The surface we are looking at is built from two helical stretches and the loops beside them. It mixes leucine, isoleucine and phenylalanine with charged side chains and a short run of accessible backbone. It belongs to a PIN domain-containing protein from Euryarchaeota, and the binder that covers it is a nanobody.

Here is the target: METDRLRSNRIAVIFDTNFILSCLKFGISFEDLDLVIEKRFEIFIPSNVIYELKNLDLNNEDSILRNIALKLIDKYKILRLKGNVDTSILSFAEKKRCIVCTNDKKLRHALRKKSIPVIFIRNRKYLELDGIIL

And here is the starting nanobody: QVQLQESGGGLVQAGGSLRLSCAASGTTSSLANSGWYRQAPGKEREFVATIFRNGFELYADSVKGRFTISRDNAKNTVYLQMNSLKPEDTAVYYCAVRDSDSDSRFYWGQGTQVTVSS

A model of the two together, with the target as the first chain:
Amino acid sequence: METDRLRSNRIAVIFDTNFILSCLKFGISFEDLDLVIEKRFEIFIPSNVIYELKNLDLNNEDSILRNIALKLIDKYKILRLKGNVDTSILSFAEKKRCIVCTNDKKLRHALRKKSIPVIFIRNRKYLELDGIIL
Amino acid sequence: QVQLQESGGGLVQAGGSLRLSCAASGTTSSLANSGWYRQAPGKEREFVATIFRNGFELYADSVKGRFTISRDNAKNTVYLQMNSLKPEDTAVYYCAVRDSDSDSRFYWGQGTQVTVSS
């Protein structure tokens, strides 16, 4: 408990499902986050995002991307979230300092109305920050 | 539209090295990712390595530290350097690329055989 406060100077970066798959589809690595986040950060994958990835009914080609995605995210810490992905991410981000990575325009709009910074893919090529990291 | 030609396979002793090449033709666009997969007899095709457009590399755990993927954009060619080969690396190796343009599908090569003798 007390040691978690010492670790809070690193910003949590939360991925949703569409961000992970779109990065793979467009050839964008998560290392590119270093280009748009100037502060120290740590990537967390919500447990319901992992569940959603595992249970997507995909054609053969997208199933290859899903399998690569699951391998790629295996090294990041898990954030225990339950229920609907978008709702749970929004609820978490209202209470905890974080950056949300998503290409879902509806989720991005909801997050930005609450001054939560969002990272998304622009032009199928690079990451862009919408908002201010405090 | 995209056509892939693998080469560089063959028979090698355990501990040896091979370098696979995959030349892509039929596109002038950058590729979202380029990678290698393999299939041993009676087994499903499995992921080996991929290199992303930005140069980031991803490897299967079974080959990490032994295999290196690289790309030559001028030749539109992706490579797999395979060192410290083991008999369990024996498989047909397939090159796969994903076009970043409108169809976003995987294109596959015909495969090249790698056989590692003990």

Residues are numbered sequentially along each chain, not by an antibody scheme. Every structure and effect we discuss is computed from a structural model, so treat each as plausible but untested by experiment.

We begin in CDR3, the nanobody's third binding loop, with R105K. The model cannot place the starting design reliably on the target, so we cannot say what R105 touches. The replacement is predicted to be harmless, but no help either. Lysine keeps the positive charge, the placement stays uncertain, and we stay with the starting design.

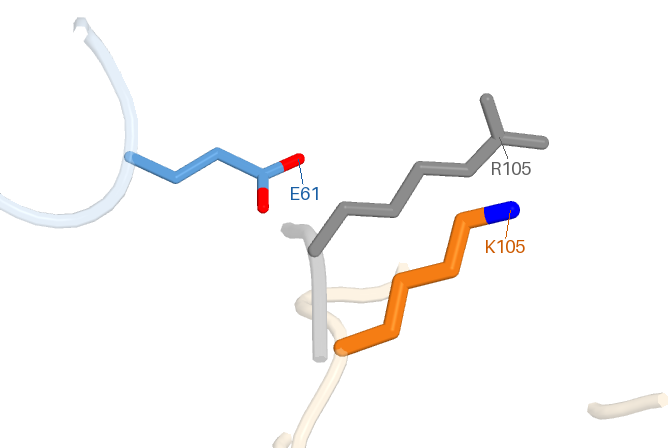
R105K is shown near target E61, with the old side chain in gray, the new one in orange and the target's residues in blue. The close-ups each come from a single predicted structure, whose polar contacts are dashed; the text counts only contacts that most of the models share.

We move to CDR2 for F56L, which trades an aromatic ring with no known partners for a smaller, branched side chain. Predicted affinity falls. There is still no dependable picture of the complex, so contacts cannot tell us why.

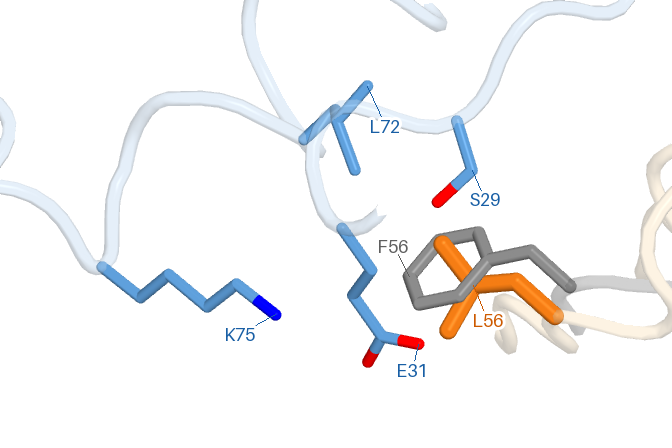
F56L is shown with target S29, E31, L72 and K75.

At the same position, F56M puts a flexible, sulfur-containing chain in place of the ring. This is expected to hurt as well, and the binding geometry remains unsettled. Since leucine and methionine are both hydrophobic, the ring's size or flatness may matter beyond its greasiness. F56 stays.

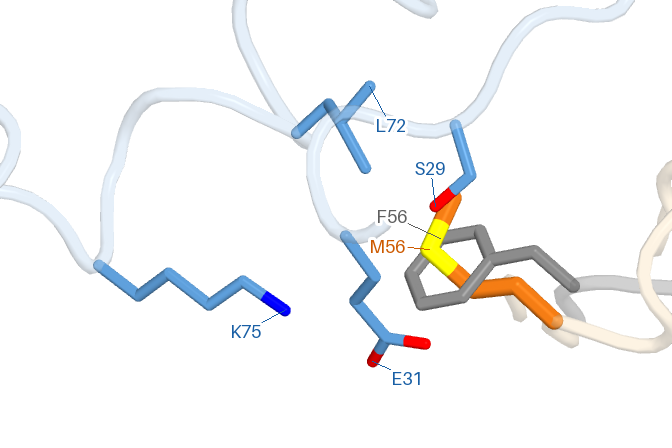
F56M appears beside target S29, E31, L72 and K75.

In CDR1, A32G removes a methyl group whose surroundings we cannot yet assign. By the model, this nanobody is less likely to bind. Glycine lets a backbone adopt more shapes, which might make the loop costlier to order, but we have no trustworthy contacts to support that.

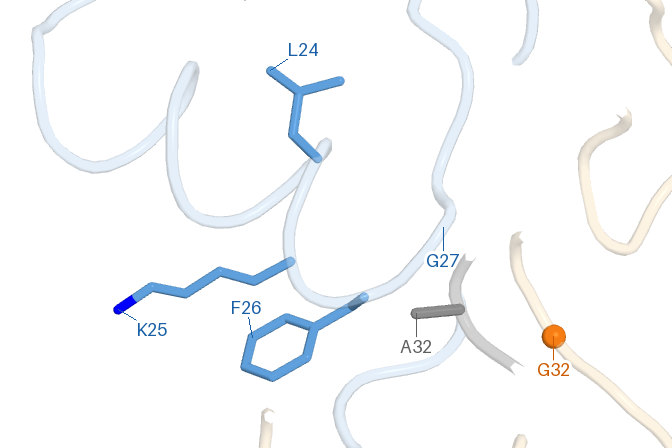
A32G is drawn with target L24, K25, F26 and G27.

Back in CDR2, N54V exchanges a polar amide, also without defined partners, for a branched hydrocarbon. The replacement is predicted to be harmful. The nanobody's position is still in doubt; perhaps this site needs polarity, or a backbone shape that valine adopts poorly.

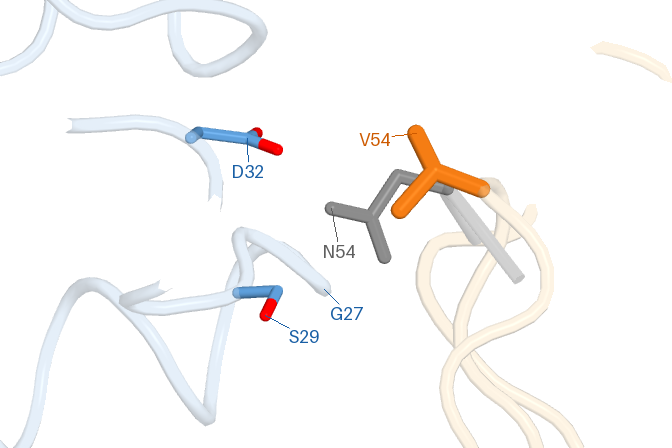
N54V is shown with target G27, S29 and D32.

N54S replaces that same asparagine with a shorter side chain that can still form hydrogen bonds. Again predicted affinity falls, with no reliable complex to explain it. Polarity alone seems not to be enough here, and the starting sequence remains the best design so far.

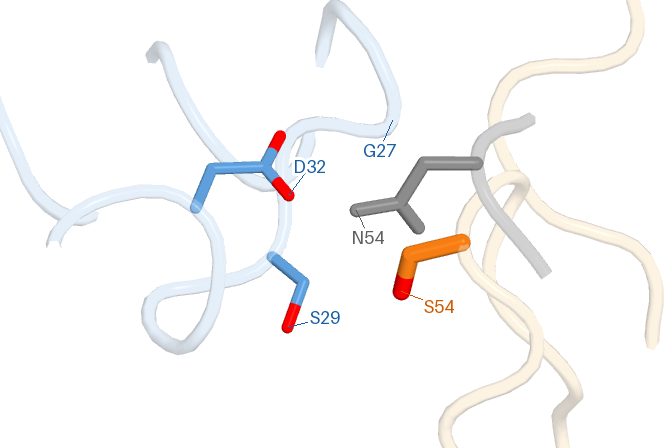
N54S appears alongside target G27, S29 and D32.

The next step is R98Y in CDR3, where an arginine with no assignable contacts becomes a neutral aromatic residue. This is predicted to be helpful. The model now places the nanobody with confidence, and Y98 rests against target K25. An arginine there would plausibly be repelled by the lysine, whereas a ring can lie along the hydrocarbon part of its side chain. We carry R98Y forward.

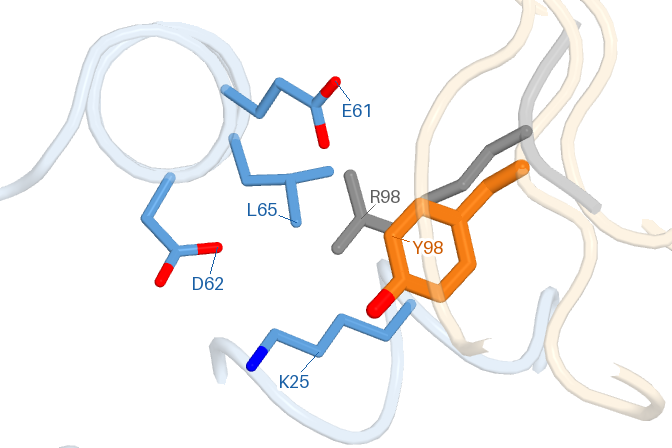
R98Y is drawn with target K25, E61, D62 and L65.

Now consider L58F in CDR2, where the leucine touches target L72. Predicted affinity rises sharply. The phenylalanine keeps that contact and also reaches target I68 and K71, along one face of a helix. Elsewhere, binder N33 gains a hydrogen bond to the backbone of target K25. The broader ring probably covers this largely nonpolar patch more completely, and may help seat the neighboring loop. L58F joins the best design so far.

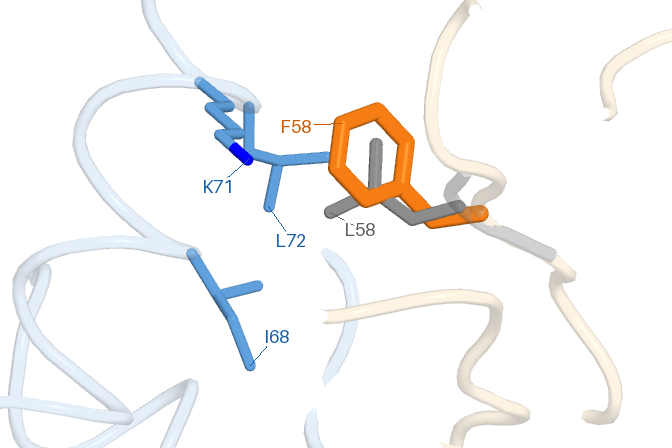
L58F is shown with target I68, K71 and L72.

Also in CDR2, F52 lies against target L24, G27, I28 and S29, and F52T swaps its ring for a small, polar side chain. The replacement is predicted to destabilize the complex severely. The model can no longer settle on where the nanobody sits. That suggests the ring is an anchor, laid over a stretch where the target's glycine leaves the backbone open to close approach.

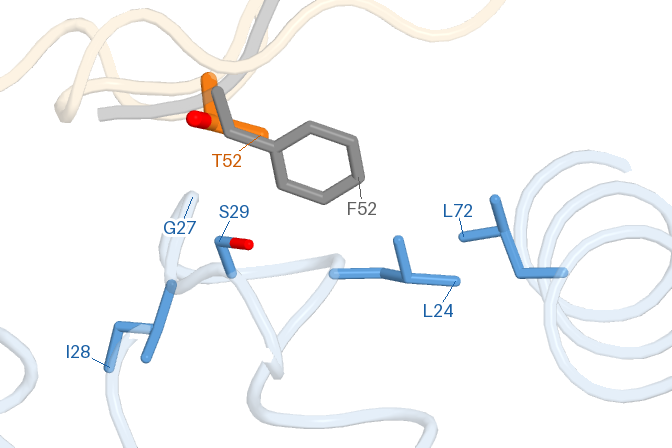
F52T appears with target L24, G27, I28, S29 and L72.

What about F52L, which takes the ring off that same stretch but keeps a hydrophobic side chain? It too is expected to hurt a great deal. Leucine still meets target G27 and S29, but loses L24 and I28. Taken together, the two replacements suggest that this position needs a broad, flat side chain to span the site. We keep F52.

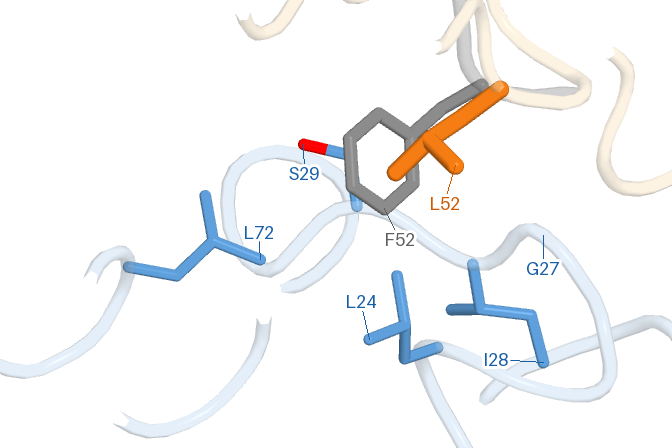
F52L is drawn beside target L24, G27, I28, S29 and L72.

Next door, binder R53 hydrogen-bonds to the backbone of target F26, pairs its own backbone with that of G27, and leans on K125. R53K preserves its charge. The result is much less likely to bind, by the model. Of those contacts, only the backbone bond to G27 survives, and binder N33 also loses its bond to target K25 and its contact with G27. Arginine's flat guanidinium group apparently offers a reach and hydrogen-bonding geometry that lysine cannot copy, so R53 stays.

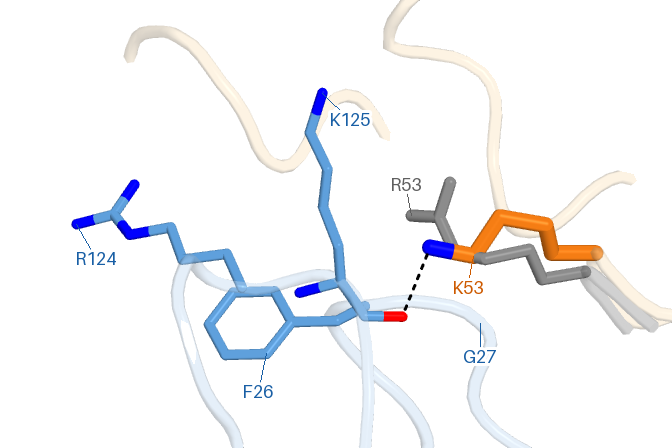
R53K is shown with target F26, G27, R124 and K125.

In CDR1, N33 hydrogen-bonds to the backbone of target L24 and K25 and touches G27. N33L gives it a nonpolar side chain of similar size. This is predicted to stabilize the complex. The hydrogen bonds are gone, but L33 nestles against target L24, and binder F52 now reaches target L72. A polar group must shed water to make an interface hydrogen bond, so those bonds may have been worth less than the hydrophobic contact that replaces them. We carry N33L forward.

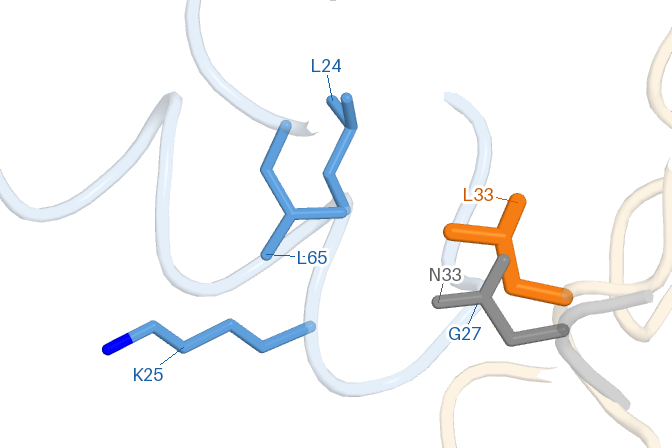
N33L appears with target L24, K25, G27 and L65.

We return to binder F58, whose ring covers target I68, K71 and L72. F58E puts a negative charge there, close to the target's lysines. Predicted affinity falls steeply. The glutamate retains L72 and forms a salt bridge with target K75, while binder D61 forms another with target K71. But position 58 no longer covers I68 or K71, binder F47 also leaves I68, and binder N54 loses its hydrogen bond to target S29. Salt bridges near solvent probably cannot repay the loss of buried nonpolar surface. F58 is retained.

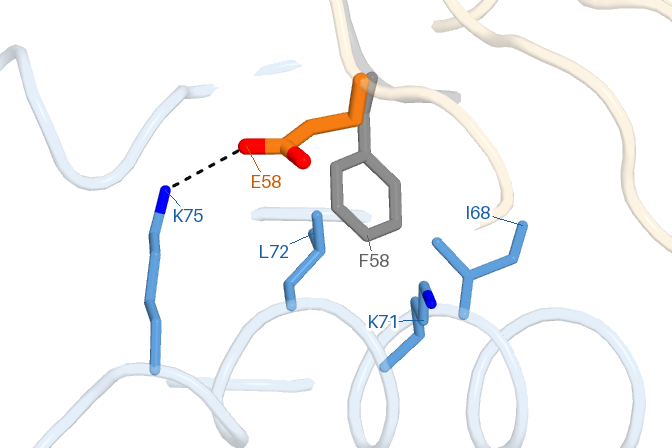
F58E is drawn with target I68, K71, L72 and K75.

In the best design so far, N54 of CDR2 hydrogen-bonds to target S29 and D32. N54D keeps its shape and adds a negative charge. This step is expected to help. D54 bonds to both the side chain and the backbone of target S29, sits against I28 and S29, and makes a backbone-to-backbone bond with G27. Other contacts shift: binder A32 meets target F26, for example, and binder F56 takes over from F52 against target L72.

Aspartate is a strong hydrogen-bond acceptor, and its fit to this loop seems to outweigh the like charge of target D32 nearby. That reading also suits valine and serine, which lack such a carbonyl-type acceptor, though they were tried in an earlier design. We keep N54D.

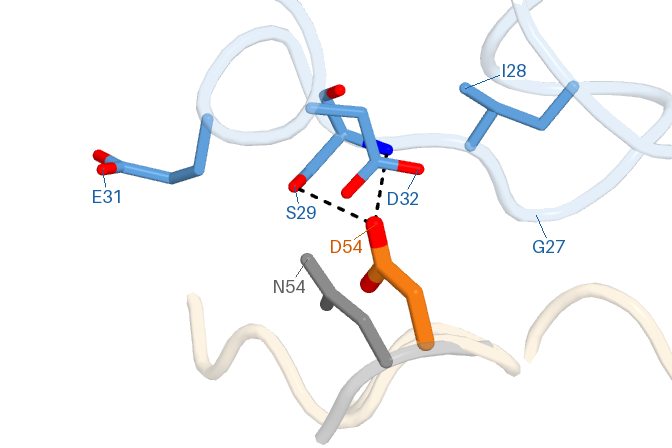
N54D is shown with target G27, I28, S29, E31 and D32.

Over in CDR3, F106 lies against target E61, I64 and L65, and its backbone hydrogen-bonds to E61. F106L makes that side chain smaller. The replacement is predicted to be very harmful. Leucine touches only E61, without the hydrogen bond, while binder R105 loses target E61 and binder D54 loses target I28. Binder W108 picks up target I64, apparently without making up the difference. The ring probably supplies the reach needed for this hydrophobic part of the helix, and it stays.

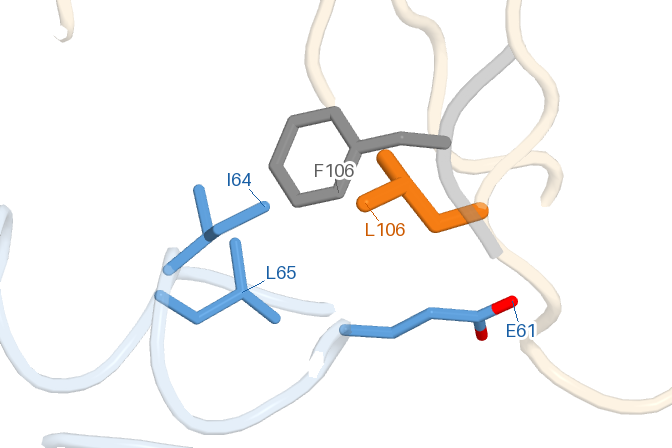
F106L appears beside target E61, I64 and L65.

In the same loop, D101 only grazes target R124. D101P removes its charge and constrains its backbone. Predicted affinity is essentially unchanged. Proline makes contact with target F26 and R124, and binder S100 gains a hydrogen bond to the backbone of target K25. However, S100 lets go of target F26 and R124, and binder Y37 loses target I64. Gains and losses seem to cancel, and D101 remains.

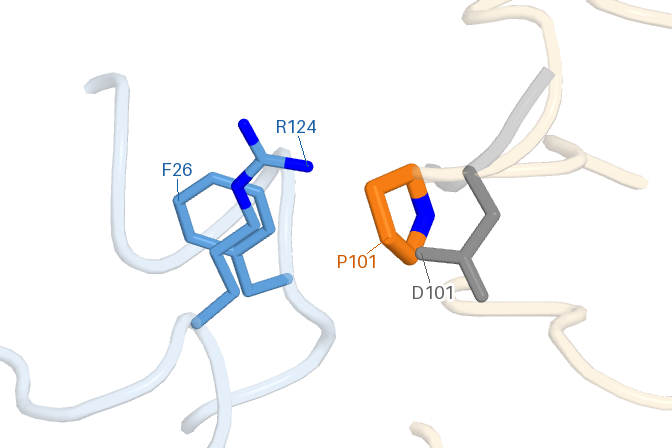
D101P is drawn with target F26 and R124.

That brings us to the best design overall, which carries N33L, N54D, L58F and R98Y. By the model, it is far more likely to bind than the starting nanobody, and its interface is confidently predicted.

Here is its sequence: QVQLQESGGGLVQAGGSLRLSCAASGTTSSLALSGWYRQAPGKEREFVATIFRDGFEFYADSVKGRFTISRDNAKNTVYLQMNSLKPEDTAVYYCAVYDSDSDSRFYWGQGTQVTVSS

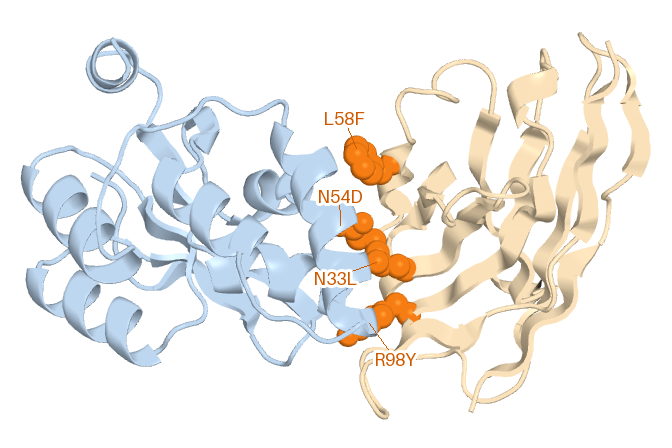
The whole final complex is shown with the target in pale blue, the binder in pale orange and the side chains that differ from the start as orange spheres.

So what does this target want from a binder? Above all, the predictions favor aromatic rings spread across its surface. Binder F52 covers target L24 and the loop from G27 to S29. Binder F58 covers target I68, K71 and L72, binder F106 covers E61, I64 and L65 on the same helix, and binder Y98 spans target K25 and L65. Phenylalanine is also preferred at binder position 56, though that evidence comes from designs with uncertain placement.

Along the target's accessible backbone, the predictions favor specific polar groups: arginine at binder position 53 for target F26, and aspartate at 54 for target S29. At binder position 33 they prefer leucine to asparagine, although it is not among the direct contacts in the final complex.

They argue against shrinking the interface phenylalanines, even to leucine, against glycine at binder position 32, against treating lysine as a stand-in for binder R53, and against giving up the ring at binder position 58 for a salt bridge.